# A nanobody against a bacterial archease domain

Our starting design was a 113-residue nanobody, the single variable domain of a heavy-chain antibody, and it had no clearly defined way of sitting on its target, a bacterial archease domain-containing protein. All the structures here were computed, as was every verdict on whether binding rose, fell or held, and nothing was measured.

The target: MRYRFLEDIAIADVAFEAEGKTLTELFLNAALALTNTMAKDLNSVEQKVVKNIQLEADNAETLLYGFLQELVFYKDAELLLFSRYDIDIREEKGKWRIQANIHGEELNQEKHQLVADVKAVSLHNFKVLKTAEGWRAEVILDV

The starting nanobody: DVQLQASGGGSVQAGGSLRLSCVASQNIEDFPYMGWYRQVPGSQRERVALINLLYISYAGSVEGRFTISRDNAKNSIYLQMNNLKPEDSAVYYCRAGDDDSYWGQGTQVTVSS

Predicted starting complex, target first:
Amino acid sequence: MRYRFLEDIAIADVAFEAEGKTLTELFLNAALALTNTMAKDLNSVEQKVVKNIQLEADNAETLLYGFLQELVFYKDAELLLFSRYDIDIREEKGKWRIQANIHGEELNQEKHQLVADVKAVSLHNFKVLKTAEGWRAEVILDV
Amino acid sequence: DVQLQASGGGSVQAGGSLRLSCVASQNIEDFPYMGWYRQVPGSQRERVALINLLYISYAGSVEGRFTISRDNAKNSIYLQMNNLKPEDSAVYYCRAGDDDSYWGQGTQVTVSS
Repeated sequence: MRYRFLEDIAIADVAFEAEGKTLTELFLNAALALTNTMAKDLNSVEQKVVKNIQLEADNAETLLYGFLQELVFYKDAELLLFSRYDIDIREEKGKWRIQANIHGEELNQEKHQLVADVKAVSLHNFKVLKTAEGWRAEVILDV
Repeated sequence: DVQLQASGGGSVQAGGSLRLSCVASQNIEDFPYMGWYRQVPGSQRERVALINLLYISYAGSVEGRFTISRDNAKNSIYLQMNNLKPEDSAVYYCRAGDDDSYWGQGTQVTVSS
């Protein structure tokens, strides 16, 4: 698991940095960081339901932004948190696509030890960078 | 204040195609997103497709068969529906906005086997 929360960010927001050797690993680690912002105990989130996410975007950065926003959407619309992410990312002719099956359950205050509510993923300072060792993302969450 | 007019529904045999249109009364670039939803009687509306300036999202059941697009000059979004199946039968609604949601009138799509 390759993410860490950043302590230098403004009080009203939560920030994290995520990494991966592949883009798939980066997306996985960013999704886990988003969920761990809200649920103190990631391991408490059981895999009772599945949702399918399909997105397309013009680049990997915008694709990650959209993917994380879909997680916020399912939390708001269906009261779901997720703990397993089966992710397939492809680039074809300049279009980037993700197809993911995400597994989780209805959120529960006591079971999941909910500590924050992510209102949105911020576009401010949202970054996805290719590095010598793979990929890195910097993300700010509005809580 | 915002009016959305959906059209293009109808009856078609399975495997056929339809194209839905939604015309807005104002500049669609003013909306953070627009999208298509569908509803069968007795169920909640389901999001089918969403488009904004950054990305497009599709429901898992329709990806590969449906394509959302926008034409800013005509203040319109479209839903091209190919290889239609009986389970695609529903009333289809367009939606615009983010904080305040605006809905169009529904257009019926009926797919017979």

Residues are numbered sequentially along each chain, with no antibody numbering scheme. At each step, a script mutated the working design, meaning the best one so far, and the variant was compared with it. All mutations were in the binder.

## The CDR2 loop

We begin with Y55L, in the second binding loop, CDR2. With it, predicted binding came out weaker than for the starting design. Neither version had a reliable placement, so no contact could explain the loss of ground. Tyrosine stayed.

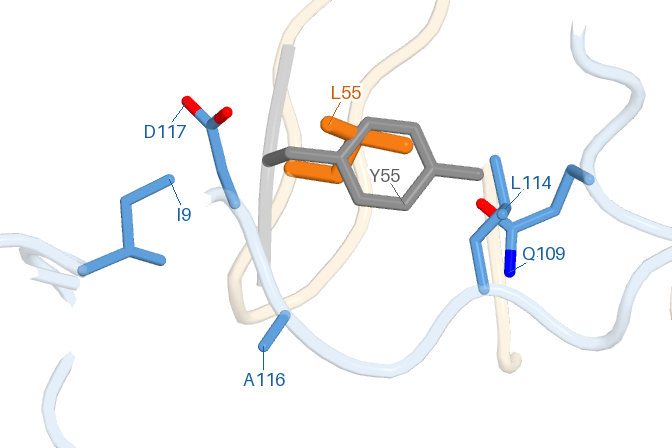
Y55L, with the old binder laid onto the new pose, showing the old side chain in gray, the new in orange, and target I9, Q109, L114, A116 and D117 in blue. Each close-up shows one of several predicted models, with close polar atoms joined by dashes; a bond that most other predictions lack is treated as absent in the text.

The next step was S57A, and this variant was predicted to be a far better binder. A defined pose emerged, with the binder's A57 against the target's L55. Alanine is serine without the hydroxyl, so we may infer that this spot suited a small, nonpolar group. This became the working design.

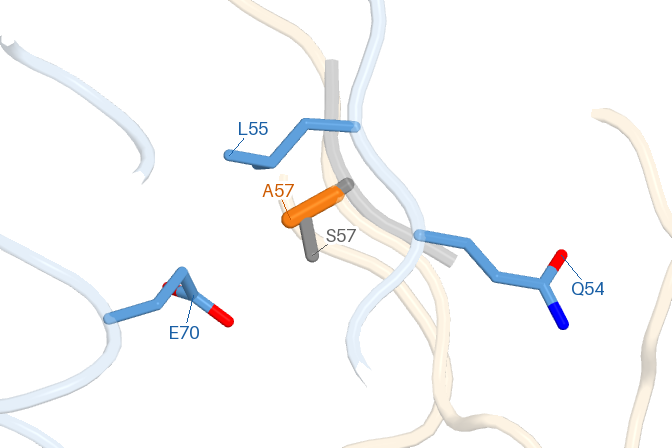
S57A, shown with target Q54, L55 and E70.

Then came Y55I with A57K, a variant that performed far worse in the predictions. The binder's Y55 had rested on the target's strand at L55 and on its helix at Y65 and G66, where glycine's lack of a side chain can let a ring lie close. With that ring removed and a long, charged lysine replacing the alanine, the pose became uncertain. Either mutation could have been responsible.

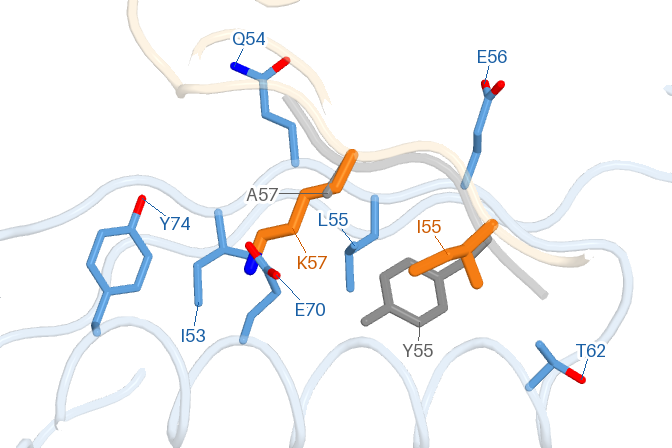
Y55I and A57K, laid onto the earlier design's pose, with target I53, Q54, L55, E56, T62, E70 and Y74.

After A57D alone, the modelled interface was plausibly much less stable. The alanine's contact with target L55 gave way to no dependable pose at all. Aspartate probably paid a price for bringing a charge against a leucine, with the target's acidic E70 nearby. We kept alanine.

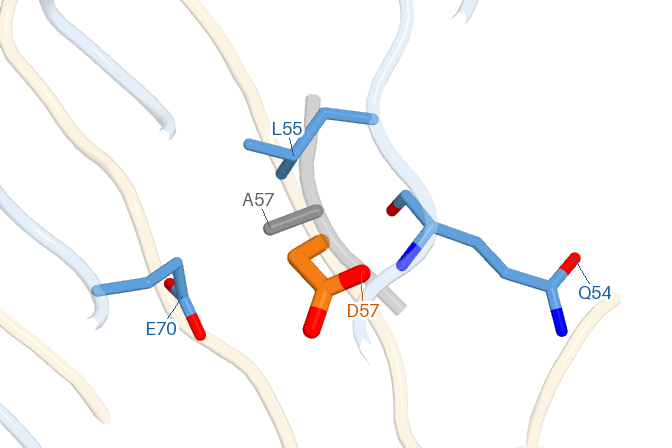
A57D, shown with target Q54, L55 and E70.

As for Y55K with I56L, the binder was expected to bind far worse. Its I56 had both touched the target's E56 and made a backbone-to-backbone hydrogen bond with it, the kind that pairs two strands. The variant had no settled placement. Trading the binder's Y55 ring for a flexible, charged chain was a likely cause, though the leucine could have contributed.

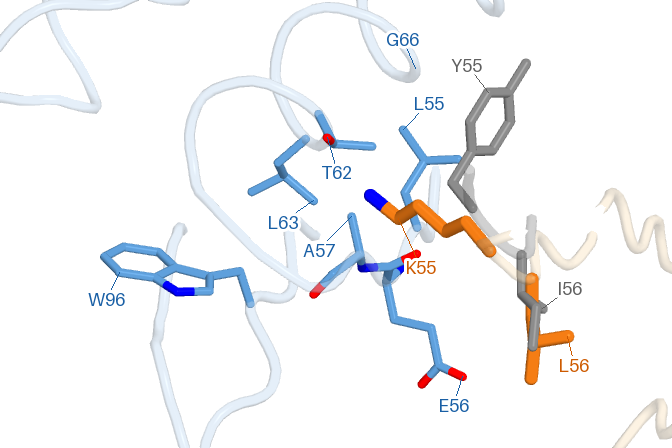
Y55K and I56L, laid onto the earlier design's pose, with target L55, E56, A57, T62, L63, G66 and W96.

## The strand pairing and its flanks

With L54W and I56Y, computed binding came out far weaker. Tryptophan touched the target's Y65 and L123, just as leucine had, and tyrosine kept both the bond and the packing with target E56. What disappeared was the contact between binder A57 and target L55. Perhaps the two bulkier side chains shifted the loop, though one lost contact hardly explains so large a drop.

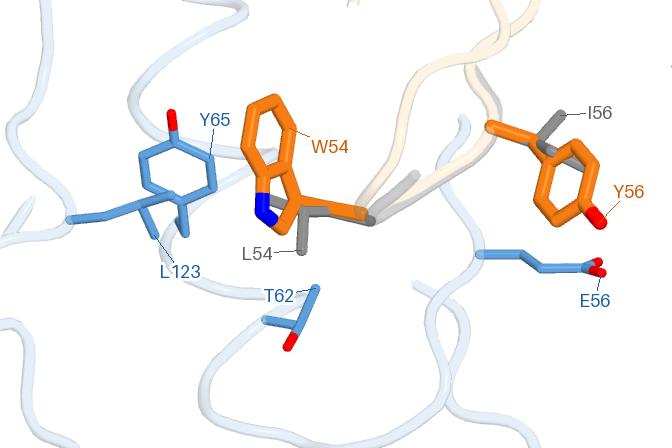
L54W and I56Y, shown with target E56, T62, Y65 and L123.

The Y58F variant was predicted to be about as good a binder as the working design. Both residues bonded to the target's Q54 through the backbone, so the tyrosine hydroxyl seemed dispensable. With no gain, the working design was unchanged.

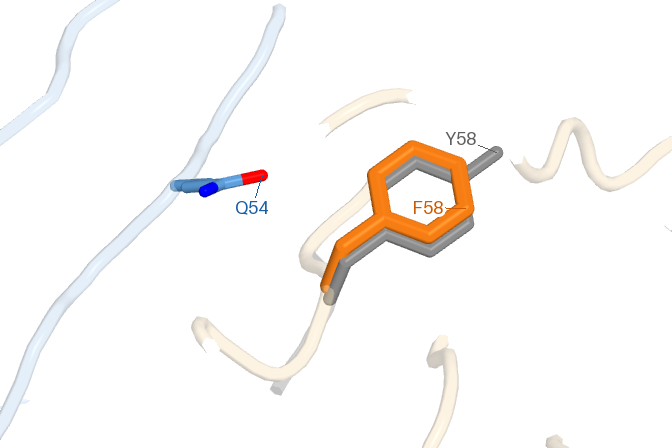
Y58F, shown with target Q54.

At the same position, Y58A performed worse in the computation. The backbone bond to target Q54 survived, but the binder's I56 no longer packed against target E56, nor its A57 against target L55. A more substantial side chain here may have helped hold its neighbors in place, and alanine was set aside.

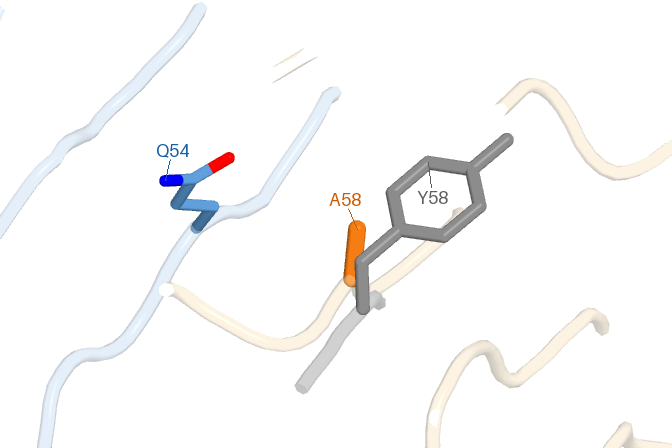
Y58A, shown with target Q54.

After I56F, the predicted interface was plausibly less stable. Phenylalanine preserved isoleucine's bond and packing with target E56, yet binder A57 again came away from target L55. Isoleucine branches close to the backbone and favors an extended strand, which may have served this pairing better than a ring did.

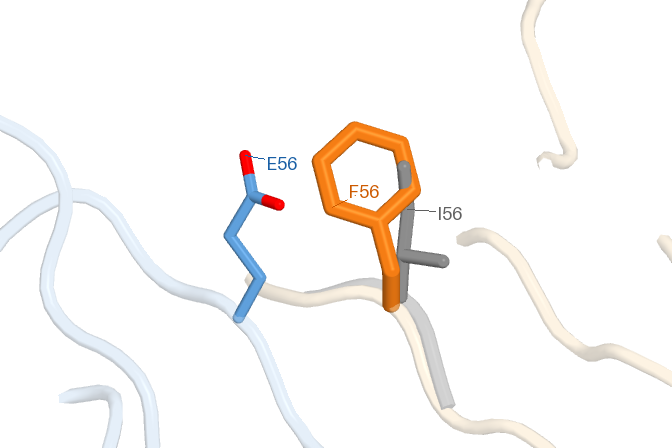
I56F, shown with target E56.

The following step combined L54H, I56Y and Y58T, and the binder ended up with far worse predicted binding. The old residues had supplied the packing on target Y65 and L123 and both backbone bonds, whereas the new set gave no trustworthy pose. Putting polar histidine on that largely hydrophobic patch may have hurt, but the three effects could not be separated.

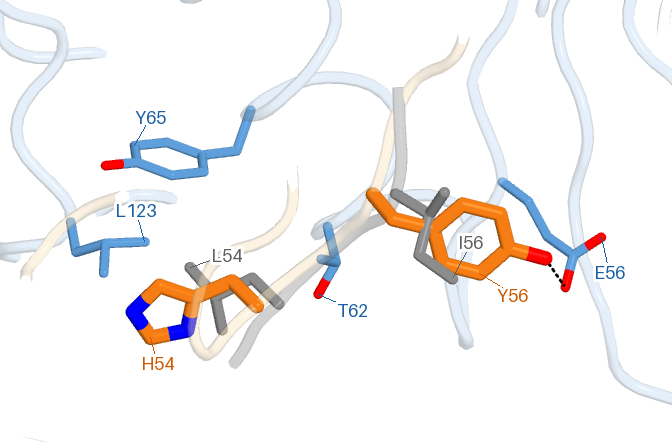
L54H and I56Y, shown with target E56, T62, Y65 and L123.

## The helix face and the neighboring strand

With L54Y and S101D, predicted binding came out stronger. The binder's new Y54 kept leucine's contacts with target Y65 and L123 and also reached T62 on the helix. Position 101, in CDR3, had no lasting contact with the target as either residue. A flat ring spreading over the helix was the more visible explanation, although no variant isolated it. Both mutations entered the working design.

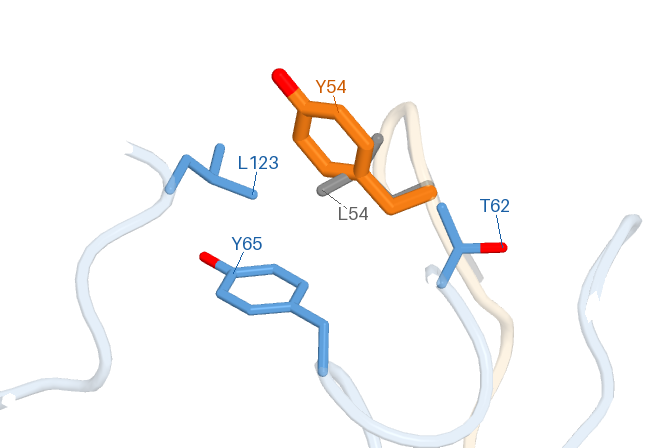
L54Y, shown with target T62, Y65 and L123.

Next, the Y55K and A57R variant was predicted to be a far worse binder. In the working design, Y55 still lay across target L55, Y65 and G66, while A57 only grazed target Q54, L55 and E70. The two long, positive side chains left the pose unresolved. Evidently, having the target's E70 nearby was not enough to make this pair acceptable.

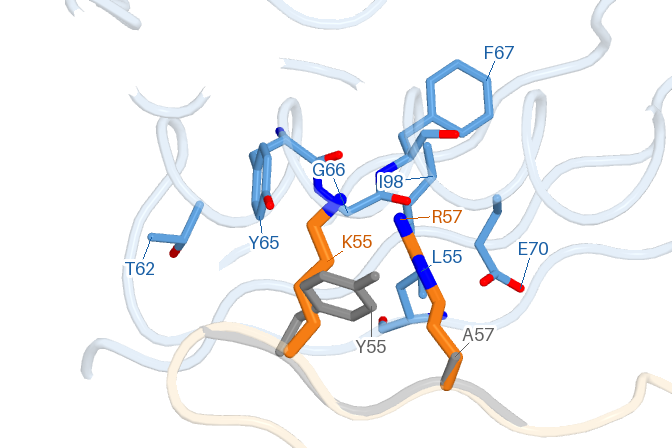
Y55K and A57R, laid onto the earlier design's pose, with target L55, T62, Y65, G66, F67, E70 and I98.

The I56L and A57S variant also performed far worse in the modelling. Leucine retained the contacts with target E56, and serine actually added hydrogen bonds, to the backbone of target Q54 and to target E70. Meanwhile, binder Y54 lost touch with target T62. A hydroxyl must shed water to form such bonds, so they need not be a net gain. That reading fitted the earlier result with S57A, though leucine may have shared the blame.

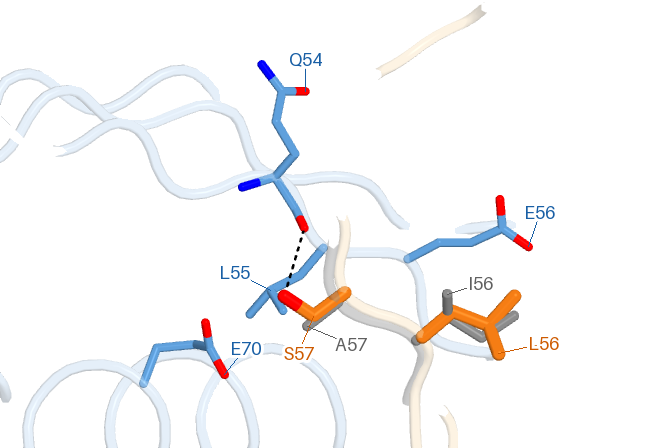
I56L and A57S, shown with target Q54, L55, E56 and E70.

After Y54F, Y55F and Y58L together, the computed interface was plausibly much less stable. Both phenylalanines kept the tyrosines' contacts, and leucine kept the backbone bond to target Q54. The binder's E63 gained a hydrogen bond to that same glutamine, while its I56 stopped packing on target E56. The missing hydroxyls or the leucine might have mattered, but the contacts did not account for a fall this large.

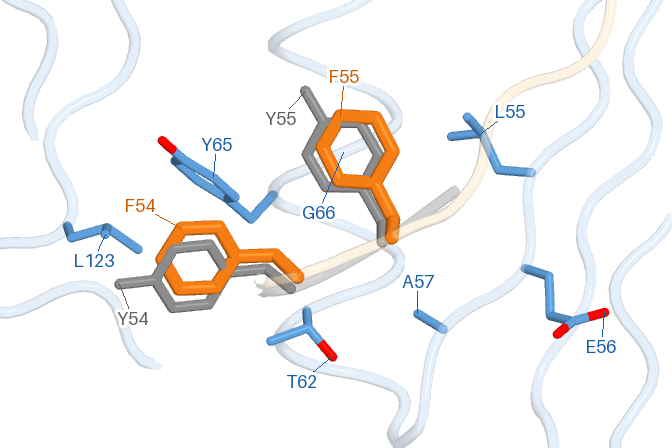
Y55F and Y54F, shown with target L55, E56, A57, T62, Y65, G66 and L123.

## CDR1 and CDR2

As for Y33N, L53P and Y58V, the binder ended up with better predicted binding. Position 33, in CDR1, and position 53 made no persistent target contact before or after. Valine maintained the backbone bond to target Q54, and binder I56 lost its packing on target E56, so the contacts did not explain the gain. Valine's preference for strands, or proline's stiffening of the loop, might have helped. All three mutations were carried forward.

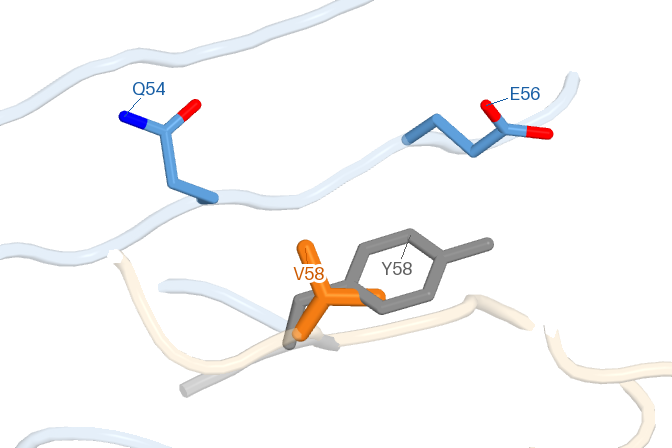
Y58V, shown with target Q54 and E56.

With Y54R, Y55Q and I56V, expected binding came out far weaker. The two tyrosines had covered the target's L55, T62, Y65, G66 and L123, and the variant no longer found a convincing pose. Flexible, polar side chains were probably poor substitutes for rings on this surface, though valine's share was unknown.

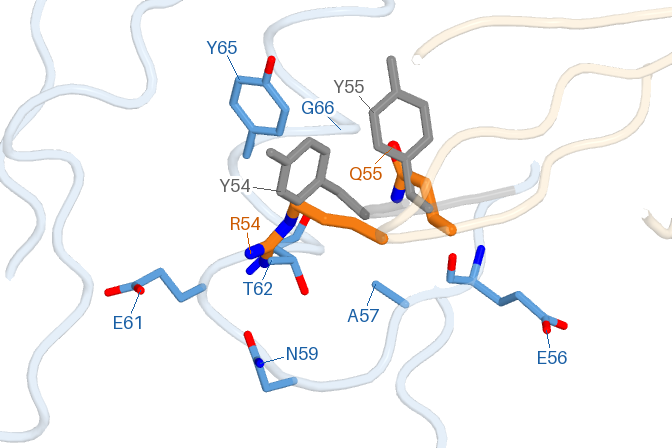
Y55Q and Y54R, laid onto the earlier design's pose, with target E56, A57, N59, E61, T62, Y65 and G66.

The Y54L and I56V variant was predicted to be a worse binder than the working design. This time leucine touched target T62 as well as Y65 and L123, and valine held the backbone bond to target E56. The partners were unchanged, so simply reaching T62 was not enough. The smaller side chains may have filled the space less well, and neither was kept.

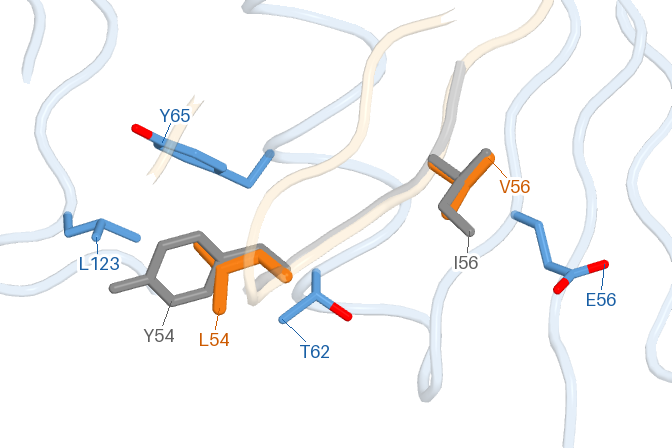
Y54L and I56V, shown with target E56, T62, Y65 and L123.

## The whole interface

The best design overall carried Y33N, L53P, L54Y, S57A, Y58V and S101D. It had a confidently modelled interface and was predicted to bind far better than the start.

Its sequence: DVQLQASGGGSVQAGGSLRLSCVASQNIEDFPNMGWYRQVPGSQRERVALINPYYIAVAGSVEGRFTISRDNAKNSIYLQMNNLKPEDSAVYYCRAGDDDDYWGQGTQVTVSS

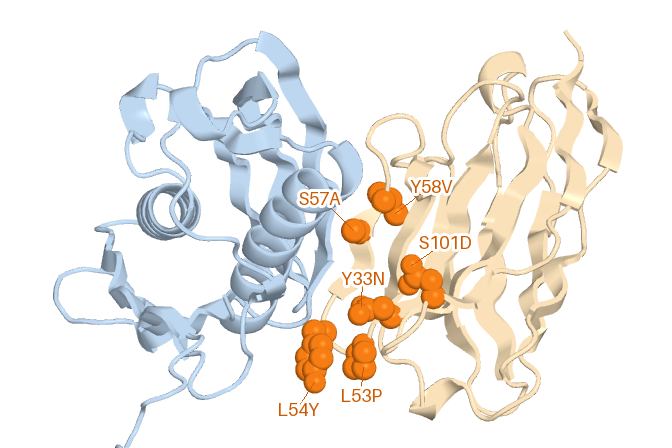
The whole final complex, with the target pale blue, the binder pale orange, and side chains that differ from the start as orange spheres.

So what did this target want? The predictions favored a CDR2 that paired with its strand and covered the adjacent helix. Binder I56 and V58 made the backbone bonds to target E56 and Q54. Binder Y54 lay on target T62, Y65 and L123, and binder Y55 on target L55, Y65 and G66. Two unmutated framework residues also took part: R47 formed a salt bridge with target E70 and packed on target F73, and E63 rested against target Q54.

For the binder's side chains, the predictions favored tyrosines at 54 and 55, isoleucine at 56 and, most clearly, a small, nonpolar alanine at 57. Position 58 accepted either aromatic tried, and valine in the company of other mutations. The things to avoid were serine or a charge at 57, a ring at 56, alanine at 58 and, judging from combined mutations, charged or strongly polar replacements for the two tyrosines.